A small, polar protein poses an awkward chemical problem for an antibody. Its charged and hydrogen-bonding groups are comfortable in water, so whatever covers them has to replace the interactions they give up. The target here is a DNA-binding helix-turn-helix protein from Providencia, possibly just one domain of it, and the binder is an antibody Fv. All structures and binding changes below are computed, not measured.

Target: MNERKPNNLSLGKFIQKERLARQMTTTEIAQAISVSERVYSHYEEGSVSIYIEHLVALSSILKIDLQLFFDAYLNPEK

Starting Fv: VH: EVQLLESGGGLVQPGGSLRLSCAASGFDLKSYNTNWVRQAPGKGLEWVSSIRAFIGSTYYADSLKGRFTISRDNSKNTLYLQMNSLRAEDTAVYYCARGPNSRTAIWGQGTLVTVSS VL: QSVLTQPPSASGTPGQRVTISCTGTSSDTELLDLVSWYQQLPGTAPKLLIYGVDERPSGVPNRFSGSKSGTSASLAISGLRSEDFADYYCGTVDKTTAAVVFGGGTRLEIK

The two are predicted to dock like this:
């Protein structure tokens, strides 16, 4: 299901920024949250809605409070 | 509380070897990307090497490839930098840093390496 | 190889505002999207002031701010205080190689 809504795009950009700042590749982070690299890439692109279980895993892997993901999702002009 | 503490610096002659250690406390090293960054006296910061969270892939500055080796011992929660074939230009304070470009950045206080005859 | 260029020095008057620039090459417009800023007080380790262009970590005063325009990023310090006399570095992560890149540093002097 494609959710190329501004909210999904904003969240995807936030996730990408935080991954890159941590010097992580898409392969590494996809493996860490147990998804394929293609599924993970869709999350960063904002082309599909992220499952809550994967967002929680990203919170743990990236060491980011879950609230910051929701802030990014809810404020798409960023 | 989270902390990084470097050790192993000292005086060494050109061509010599030295192993630096960085002990981490308050967090697991394997869960973060960690880096060595050096600063020659009176000069700026220079990235040396990194080891990645989880998988442990290693990366090095081009000019240092082949002489320095980064490693991590997860059971001791300690990062290492093995420096071989040392040269005068390697004289610097060596810092270990957790994800220096991210919100979770932490730096140690550094350890001085002096390479001199 | 990515290069970040900073002026070697800057100066300001206490209470005023100063900016420090960090310029990347024109061929890598995304390089500055990840720019961070560090303060290094004499004899101490660097400290993160700003990451991701304009985000302040907890504990960093709001008189420090970051911005980006084109191939240049800026650190601004308003209400300049004597404790702000230090060296300032910009840094980034190369998106392709994952290498950390630092600018040459700017020494902020009090006039």
């Amino acid at each position: 299901m494609n959710e190329r809504k501004p909210n999904n795009l904003s969240l995807g950009k936030f996730i990408q920024k935080e991954r890159l700042a941590r010097q992580m590749t898409t392969t590494e982070i996809a493996q860490a949250i147990s998804v394929s690299e293609r599924v993970y890439s869709h999350y960063e692109e904002g082309s599909v809605s992220i499952y809550i279980e994967h967002l929680v895993a990203l919170s743990s892997i990236l060491k980011i409070d879950l609230q910051l993901f929701f802030d990014a999702y809810l404020n798409p002009e960023k | 509380e989270v902390q990084l503490l470097e050790s192993g610096g000292g005086l060494v002659q050109p061509g010599g070897s030295l192993r630096l250690s960085c002990a981490a406390s308050g967090f697991d090293l394997k869960s973060y990307n960690t880096n060595w960054v050096r600063q020659a006296p009176g000069k700026g910061l220079e990235w040396v090497s990194s080891i990645r969270a989880f998988i442990g892939s290693t990366y090095y500055a081009d000019s240092l490839k082949g002489r320095f080796t980064i490693s991590r011992d997860n059971s001791k929660n300690t990062l290492y930098l093995q420096m071989n074939s040392l040269r005068a230009e390697d004289t610097a304070v060596y810092y270990c840093a957790r994800g220096p470009n991210s919100r979770t950045a932490i730096w140690g206080q550094g350890t001085l390496v002096t390479v001199s005859s | 190889q990515s290069v970040l260029t900073q002026p070697p020095s800057a100066s300001g008057t206490p209470g005023q505002r100063v900016t420090i620039s960090c310029t990347g090459t024109s061929s890598d417009t995304e390089l500055l999207d990840l720019v961070s800023w560090y303060q290094q007080l004499p004899g101490t380790a660097p400290k993160l002031l700003i990451y991701g262009v304009d985000e302040r970590p907890s504990g960093v005063p709001n008189r420090f701010s970051g911005s980006k325009s084109g191939t240049s990023a800026s650190l601004a310090i308003s209400g300049l205080r004597s404790e702000d006399f230090a060296d300032y570095y910009c840094g980034t992560v190369d998106k392709t190689t994952a290498a950390v890149v630092f600018g040459g540093g700017t020494r902020l002097e009090i006039k």

Numbering runs sequentially along each chain rather than following an antibody scheme. Each design mutates the best one so far, which I call the template. The model cannot place the starting Fv on the target with confidence.

## Design 1: heavy S31N

Heavy S31N is predicted to weaken binding. It puts a larger polar side chain in CDR-H1, but neither version docks reliably, so there are no contacts to explain the drop.

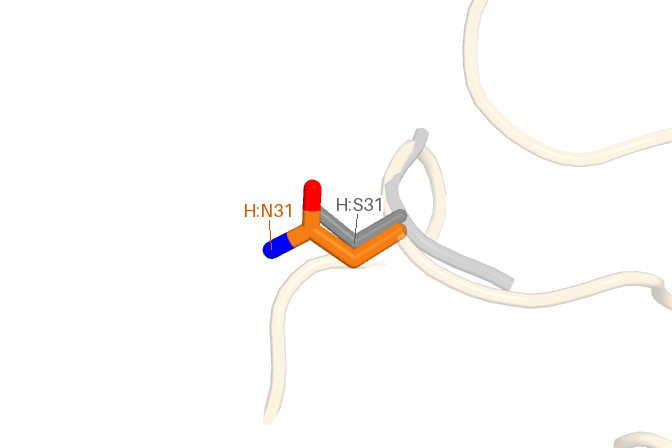
Heavy S31N, with the old binder laid onto the new pose and no target residue near enough to draw; close-ups show old side chains in gray, new ones in orange and target residues in blue. In every panel, a dashed line is a polar contact in that particular model; the text counts only contacts that most of the models share.

## Design 2: heavy G99Q, light L34V

By the model's reckoning, heavy G99Q with light L34V binds more strongly than the template. A defined pose appears, with heavy Gln99 (CDR-H3) against target Arg22 and light Val34 (CDR-L1) against target Lys17 and Leu20. Valine plausibly suits the leucine and the lysine's hydrocarbon stem, though either mutation could be responsible. Both carry forward.

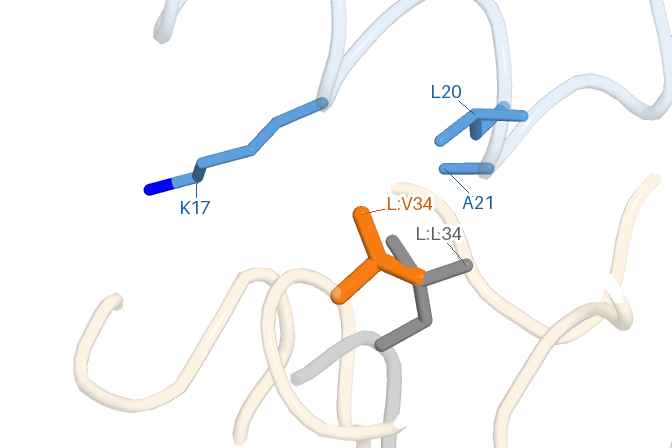
Light L34V beside target Lys17, Leu20 and Ala21.

## Design 3: heavy N33I, S102Q

Our model suggests that heavy N33I plus S102Q hinders recognition of the target. In the template, heavy Asn33 (CDR-H1) hydrogen-bonds to the backbone of target Arg22, and heavy Ser102 (CDR-H3) rests on target Ala21 and Arg22. The variant's placement is uncertain. Isoleucine cannot make that side-chain bond, and glutamine may need more room than serine.

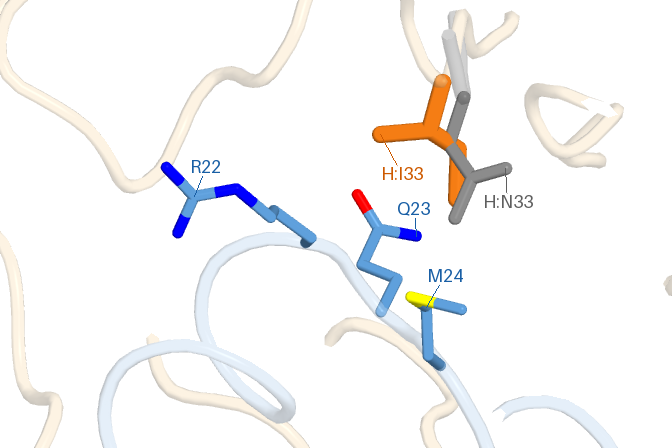
Heavy N33I near target Arg22, Gln23 and Met24.

## Design 4: heavy S31R, light G52R

Bottom line on heavy S31R with light G52R: much poorer predicted binding. The original residues hydrogen-bond through their backbones, heavy Ser31 to target Lys63 and light Gly52 (CDR-L2) to target Lys17. Each arginine therefore brings bulk and positive charge close to a lysine, which may be why the pose dissolves.

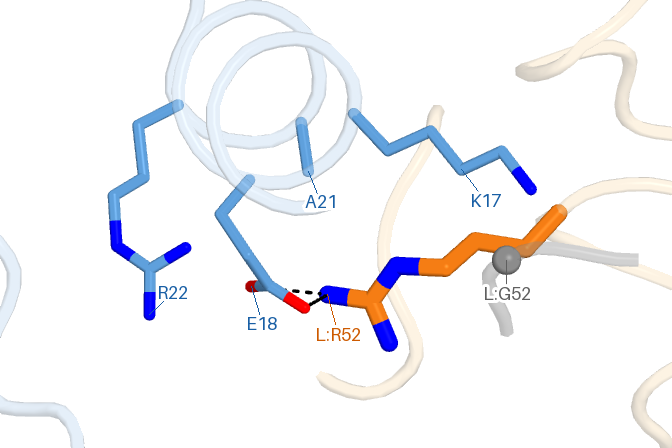
Light G52R near target Lys17, Glu18, Ala21 and Arg22.

## Design 5: heavy R52I, S102R

What heavy R52I plus S102R does to binding, in the model, is weaken it sharply. Heavy Arg52 (CDR-H2) forms a salt bridge with target Glu28, lies against target Gln23 and hydrogen-bonds to its backbone. Isoleucine offers no such polar chemistry, while heavy Arg102 adds a positive charge where serine touched target Arg22. No reliable pose remains, and either mutation could be the cause.

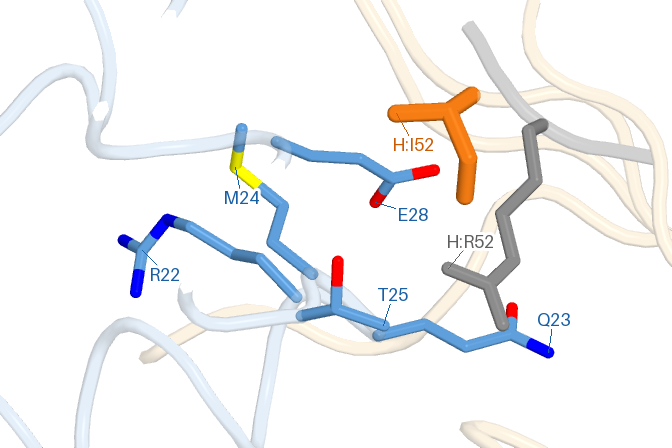
Heavy R52I with target Gln23, Glu28 and their neighbors.

## Design 6: heavy N35Y, S50D, S102T, T104V

The model rates heavy N35Y, S50D, S102T and T104V together as a weaker binder than the template. Heavy Asn35 (CDR-H1) hydrogen-bonds to target Gln23, which heavy Ser50 (CDR-H2) grazes. In CDR-H3, heavy Ser102 meets target Ala21 and Arg22, and heavy Thr104 brushes that arginine. The variant has no settled placement. Crowding around target Gln23 is plausible, but the mutations cannot be separated.

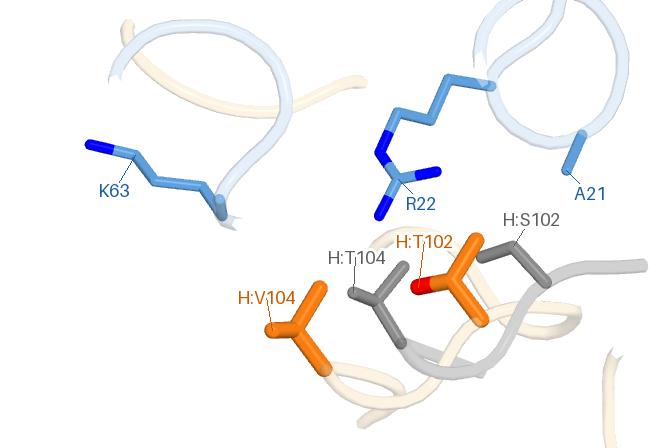
Heavy S102T and T104V near target Ala21, Arg22 and Lys63.

## Design 7: heavy N101W

The model suggests that heavy N101W hinders recognition. Heavy Asn101 in CDR-H3 sits against target Ala21, and with tryptophan the docking becomes uncertain. A rigid double ring is probably too much to fit against this stretch of helix.

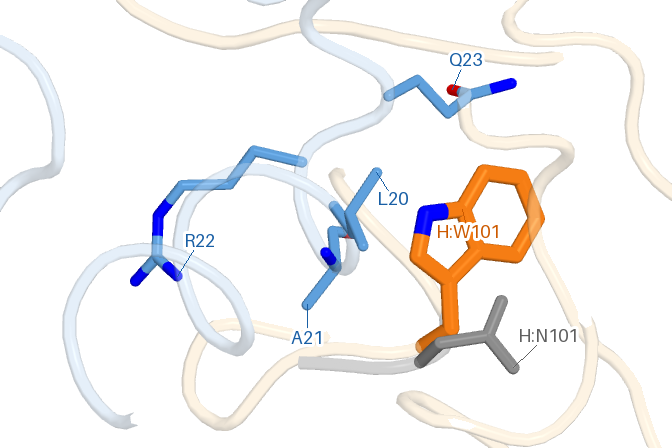
Heavy N101W beside target Leu20, Ala21, Arg22 and Gln23.

## Design 8: heavy P100S

For heavy P100S, the bottom line is far poorer computed binding. Heavy Pro100 only skims target Gln23, so direct contact hardly explains why the pose is lost. Proline restricts the backbone, and my inference is that it holds CDR-H3 in a useful shape.

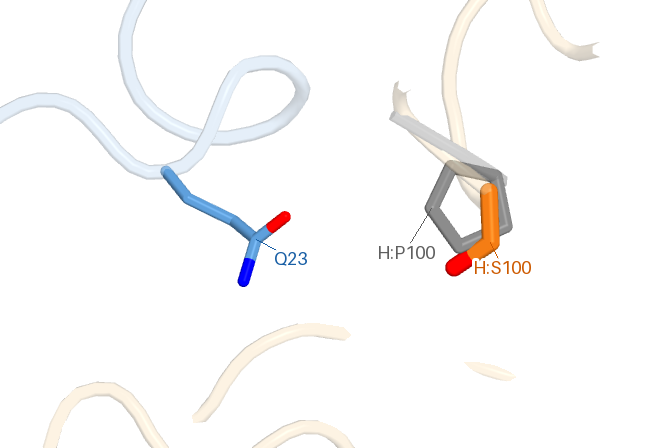
Heavy P100S near target Gln23, with the variant laid onto the earlier design's pose.

## Design 9: heavy Y32W

Heavy Y32W is expected to leave binding about where it is. Both rings at this CDR-H1 position lie against target Lys63. An aromatic face suits lysine's long side chain, and a larger one apparently adds little. The template keeps tyrosine.

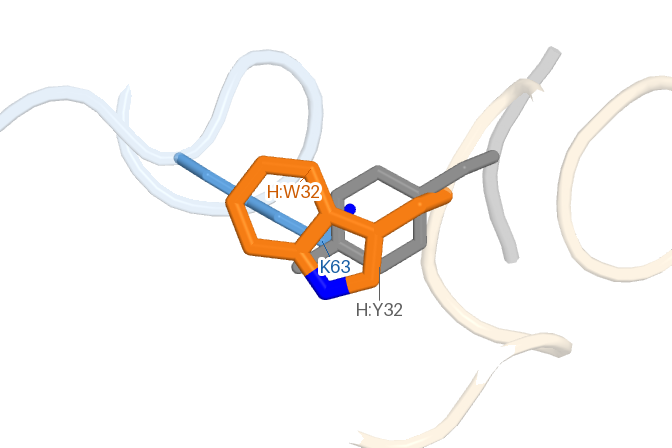
Heavy Y32W beside target Lys63.

## Design 10: heavy Y32L, R103K

By the model's reckoning, heavy Y32L with R103K binds far more weakly than the template. Leucine removes the ring from target Lys63. Lysine keeps the charge of heavy Arg103 (CDR-H3), which lightly contacts target Glu18, Arg22 and Leu68, but has less reach and fewer hydrogen-bonding options. Either could account for the unresolved pose.

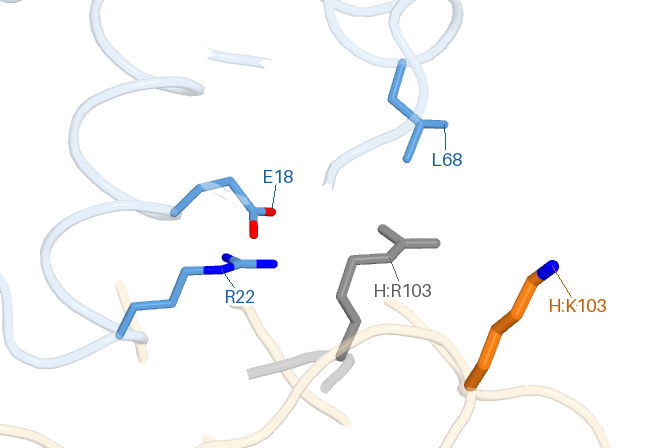
Heavy R103K near target Glu18, Arg22 and Leu68, with the variant laid onto the earlier design's pose.

## Design 11: heavy T34M, A53P

Our model suggests that heavy T34M plus A53P enhances recognition. Neither position touches the target consistently, before or after, so contacts do not explain the gain. Methionine might fill space beneath CDR-H1, or proline might stiffen CDR-H2. Both join the template.

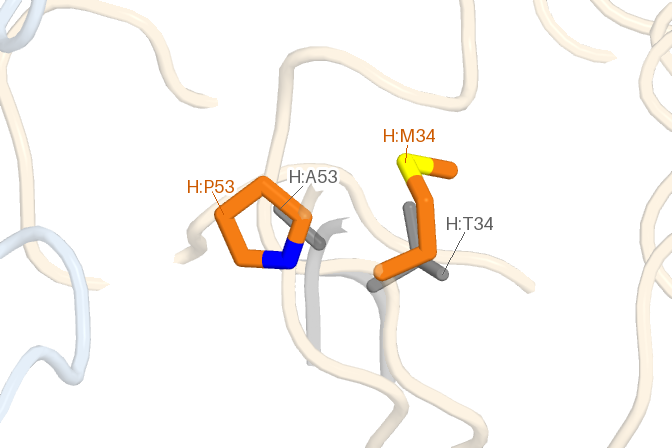
Heavy T34M and A53P, with no target residue near enough to draw.

## Design 12: heavy Y32R, R103E, light D33S, V100L

Bottom line on heavy Y32R and R103E with light D33S and V100L: much poorer predicted binding, with no dependable pose. Heavy Arg103 now has a salt bridge to target Glu18 in the template, despite the nearby target Arg22. Glutamate there would set acid against acid, just as heavy Arg32 would set base against base at target Lys63. The light mutations add further suspects, since light Asp33 (CDR-L1) grazes target Lys13 and light Val100 (CDR-L3) presses on target Gln23.

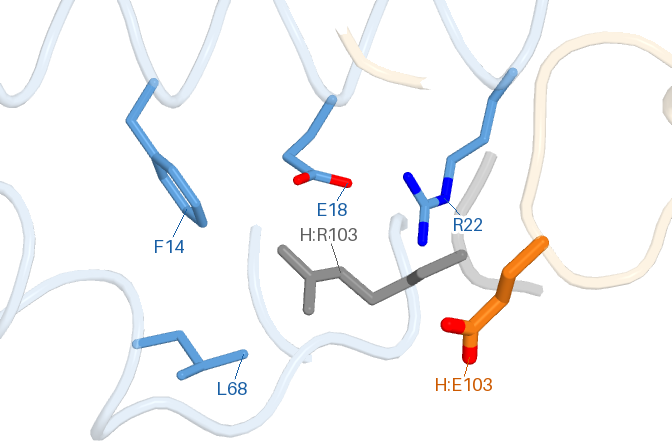
Heavy R103E near target Phe14, Glu18, Arg22 and Leu68.

## Design 13: heavy S102Q, light E55H

The predicted effect of heavy S102Q with light E55H is to weaken binding. Heavy Gln102 keeps serine's contact with target Ala21 but loses target Arg22, while light position 55 (CDR-L2) has no lasting contact either way.

The interface also shifts. Heavy Tyr32 leaves target Lys63, heavy Gln99 leaves target Arg22, and heavy Asn33 trades a bond to the backbone of target Gln23 for one to its side chain. New packing of heavy Arg52 on target Gln23 and heavy Tyr59 on target Glu28 apparently fails to compensate.

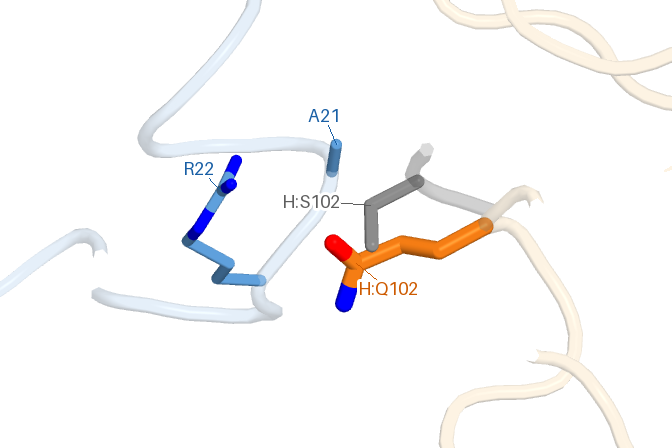
Heavy S102Q beside target Ala21 and Arg22.

## Design 14: heavy R52F, light E55M

The model makes heavy R52F with light E55M a far weaker binder than the template. Heavy Phe52 lies against target Gln23, Met24 and Glu28, but arginine's salt bridge to Glu28 and bond to the Gln23 backbone are gone. Light Met55 gains only a glancing contact with target Phe14, and heavy Arg103 moves away from target Arg22. Together with design 5, this suggests that hydrophobic packing cannot replace heavy Arg52, although neither design mutates it alone.

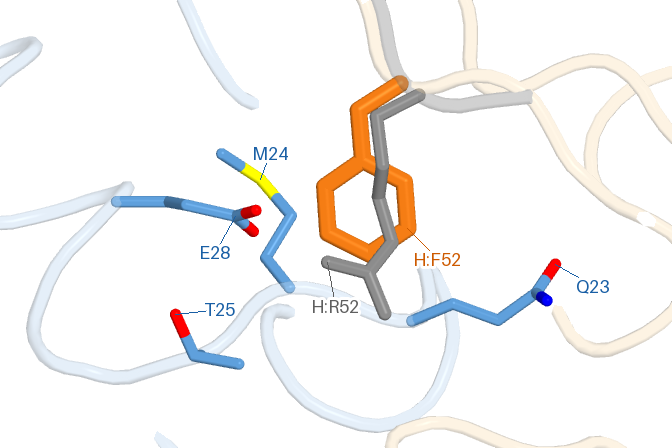
Heavy R52F with target Gln23, Met24, Thr25 and Glu28.

## Design 15: heavy N33S

The model suggests that heavy N33S enhances recognition. In the current template, heavy Asn33 bonds to the backbone of target Gln23. Serine bonds to the backbone of target Arg22 instead and still nestles against Gln23. Heavy Ser50 gains a hydrogen bond to target Gln23, and heavy Pro53 now meets target Met24. The shorter polar side chain seems to let this target loop seat better, and it carries forward.

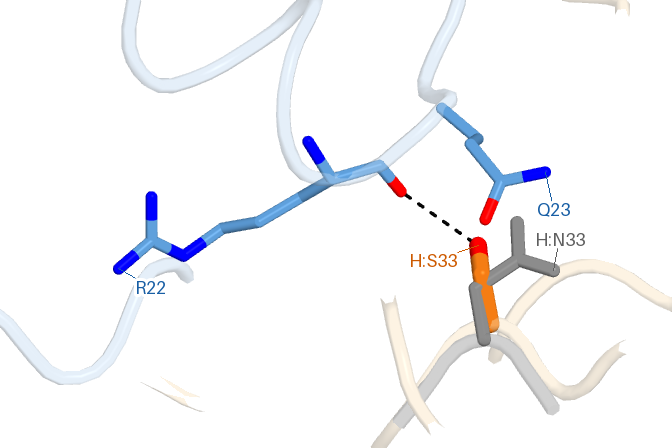
Heavy N33S beside target Arg22 and Gln23.

## Design 16: heavy I55V, N101L, T104D, light E30D

The bottom line for heavy I55V, N101L and T104D with light E30D is improved predicted binding. Where heavy Thr104 only brushed target Arg22, aspartate forms a salt bridge. Heavy Val55 (CDR-H2) and Leu101 keep their predecessors' faint contacts with target Gln31 and Ala21, respectively. Light Asp30 (CDR-L1) gives up a marginal contact with target Gln16, and light Lys95 comes off target Leu20. The salt bridge is the likeliest explanation, but it is not tested alone. All four mutations enter the template.

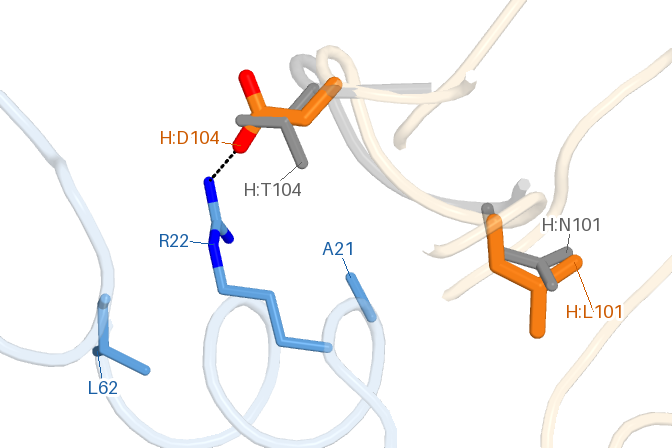
Heavy T104D and N101L near target Ala21, Arg22 and Leu62.

## Design 17: heavy Y59S, S102K

What heavy Y59S plus S102K does to modelled binding is weaken it greatly. Serine at this CDR-H2 position loses tyrosine's hydrogen bond to target Glu28. Heavy Lys102 still touches target Ala21 but also reaches target Arg22, bringing like charges together. The salt bridge from heavy Asp104 to that arginine disappears, as do the contacts of heavy Tyr32 with target Lys63 and heavy Pro53 with target Met24. Both mutations may contribute.

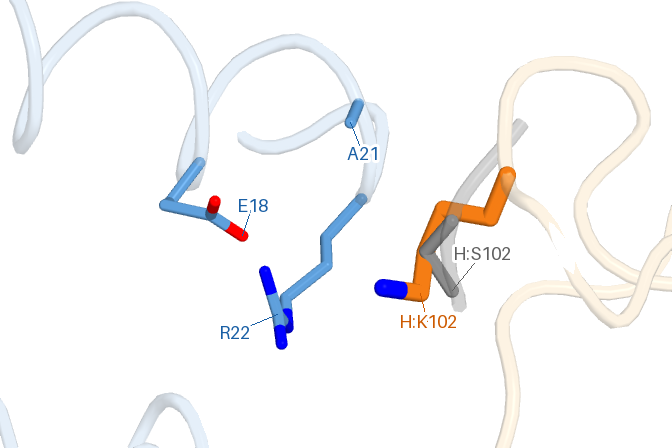
Heavy S102K near target Glu18, Ala21 and Arg22.

## The resulting Fv

Design 16 is the best overall, with a confidently modelled interface and far better predicted binding than the start. It carries heavy N33S, T34M, A53P, I55V, G99Q, N101L and T104D, plus light E30D and L34V.

Final Fv: VH: EVQLLESGGGLVQPGGSLRLSCAASGFDLKSYSMNWVRQAPGKGLEWVSSIRPFVGSTYYADSLKGRFTISRDNSKNTLYLQMNSLRAEDTAVYYCARQPLSRDAIWGQGTLVTVSS VL: QSVLTQPPSASGTPGQRVTISCTGTSSDTDLLDVVSWYQQLPGTAPKLLIYGVDERPSGVPNRFSGSKSGTSASLAISGLRSEDFADYYCGTVDKTTAAVVFGGGTRLEIK

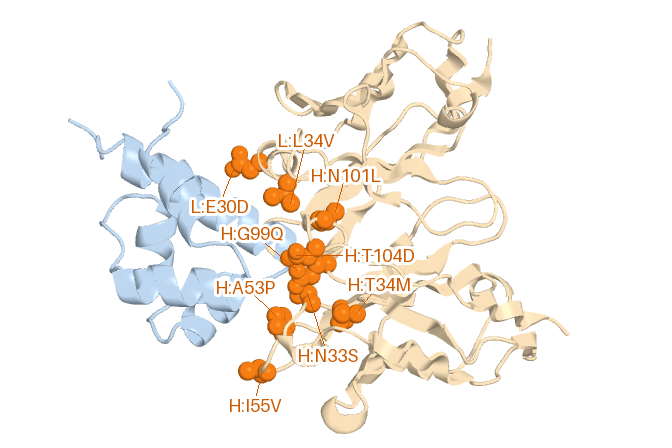
The whole final complex, with the target in pale blue, the binder in pale orange and side chains that differ from the start as orange spheres.

## What this target wants

The predictions favor compact polar side chains around the target's Arg22 and Gln23. Heavy Ser33 bonds to the Arg22 backbone, heavy Asn35 and Ser50 bond to Gln23, and heavy Gln99 lies along Arg22. Around them, the model prefers matched charges: heavy Arg52 on target Glu28, supported by a hydrogen bond from heavy Tyr59, heavy Arg103 on target Glu18, and heavy Asp104 on target Arg22.

The favored nonpolar contacts are mostly modest in size. Light Val34 and Val93 cover target Leu20, light Ala98 and Val100 flank target Gln23, and heavy Pro53 meets target Met24. Rings fit at heavy Phe54, against target Ile61, and at heavy 32, where tyrosine or tryptophan serves against target Lys63.

The predictions argue against replacing heavy Pro100 or putting tryptophan at heavy 101. More tentatively, because these mutations come in combinations, they disfavor enlarging heavy Ser102, making heavy 33 or 52 hydrophobic, and adding positive charge beside target Lys17, Arg22 or Lys63.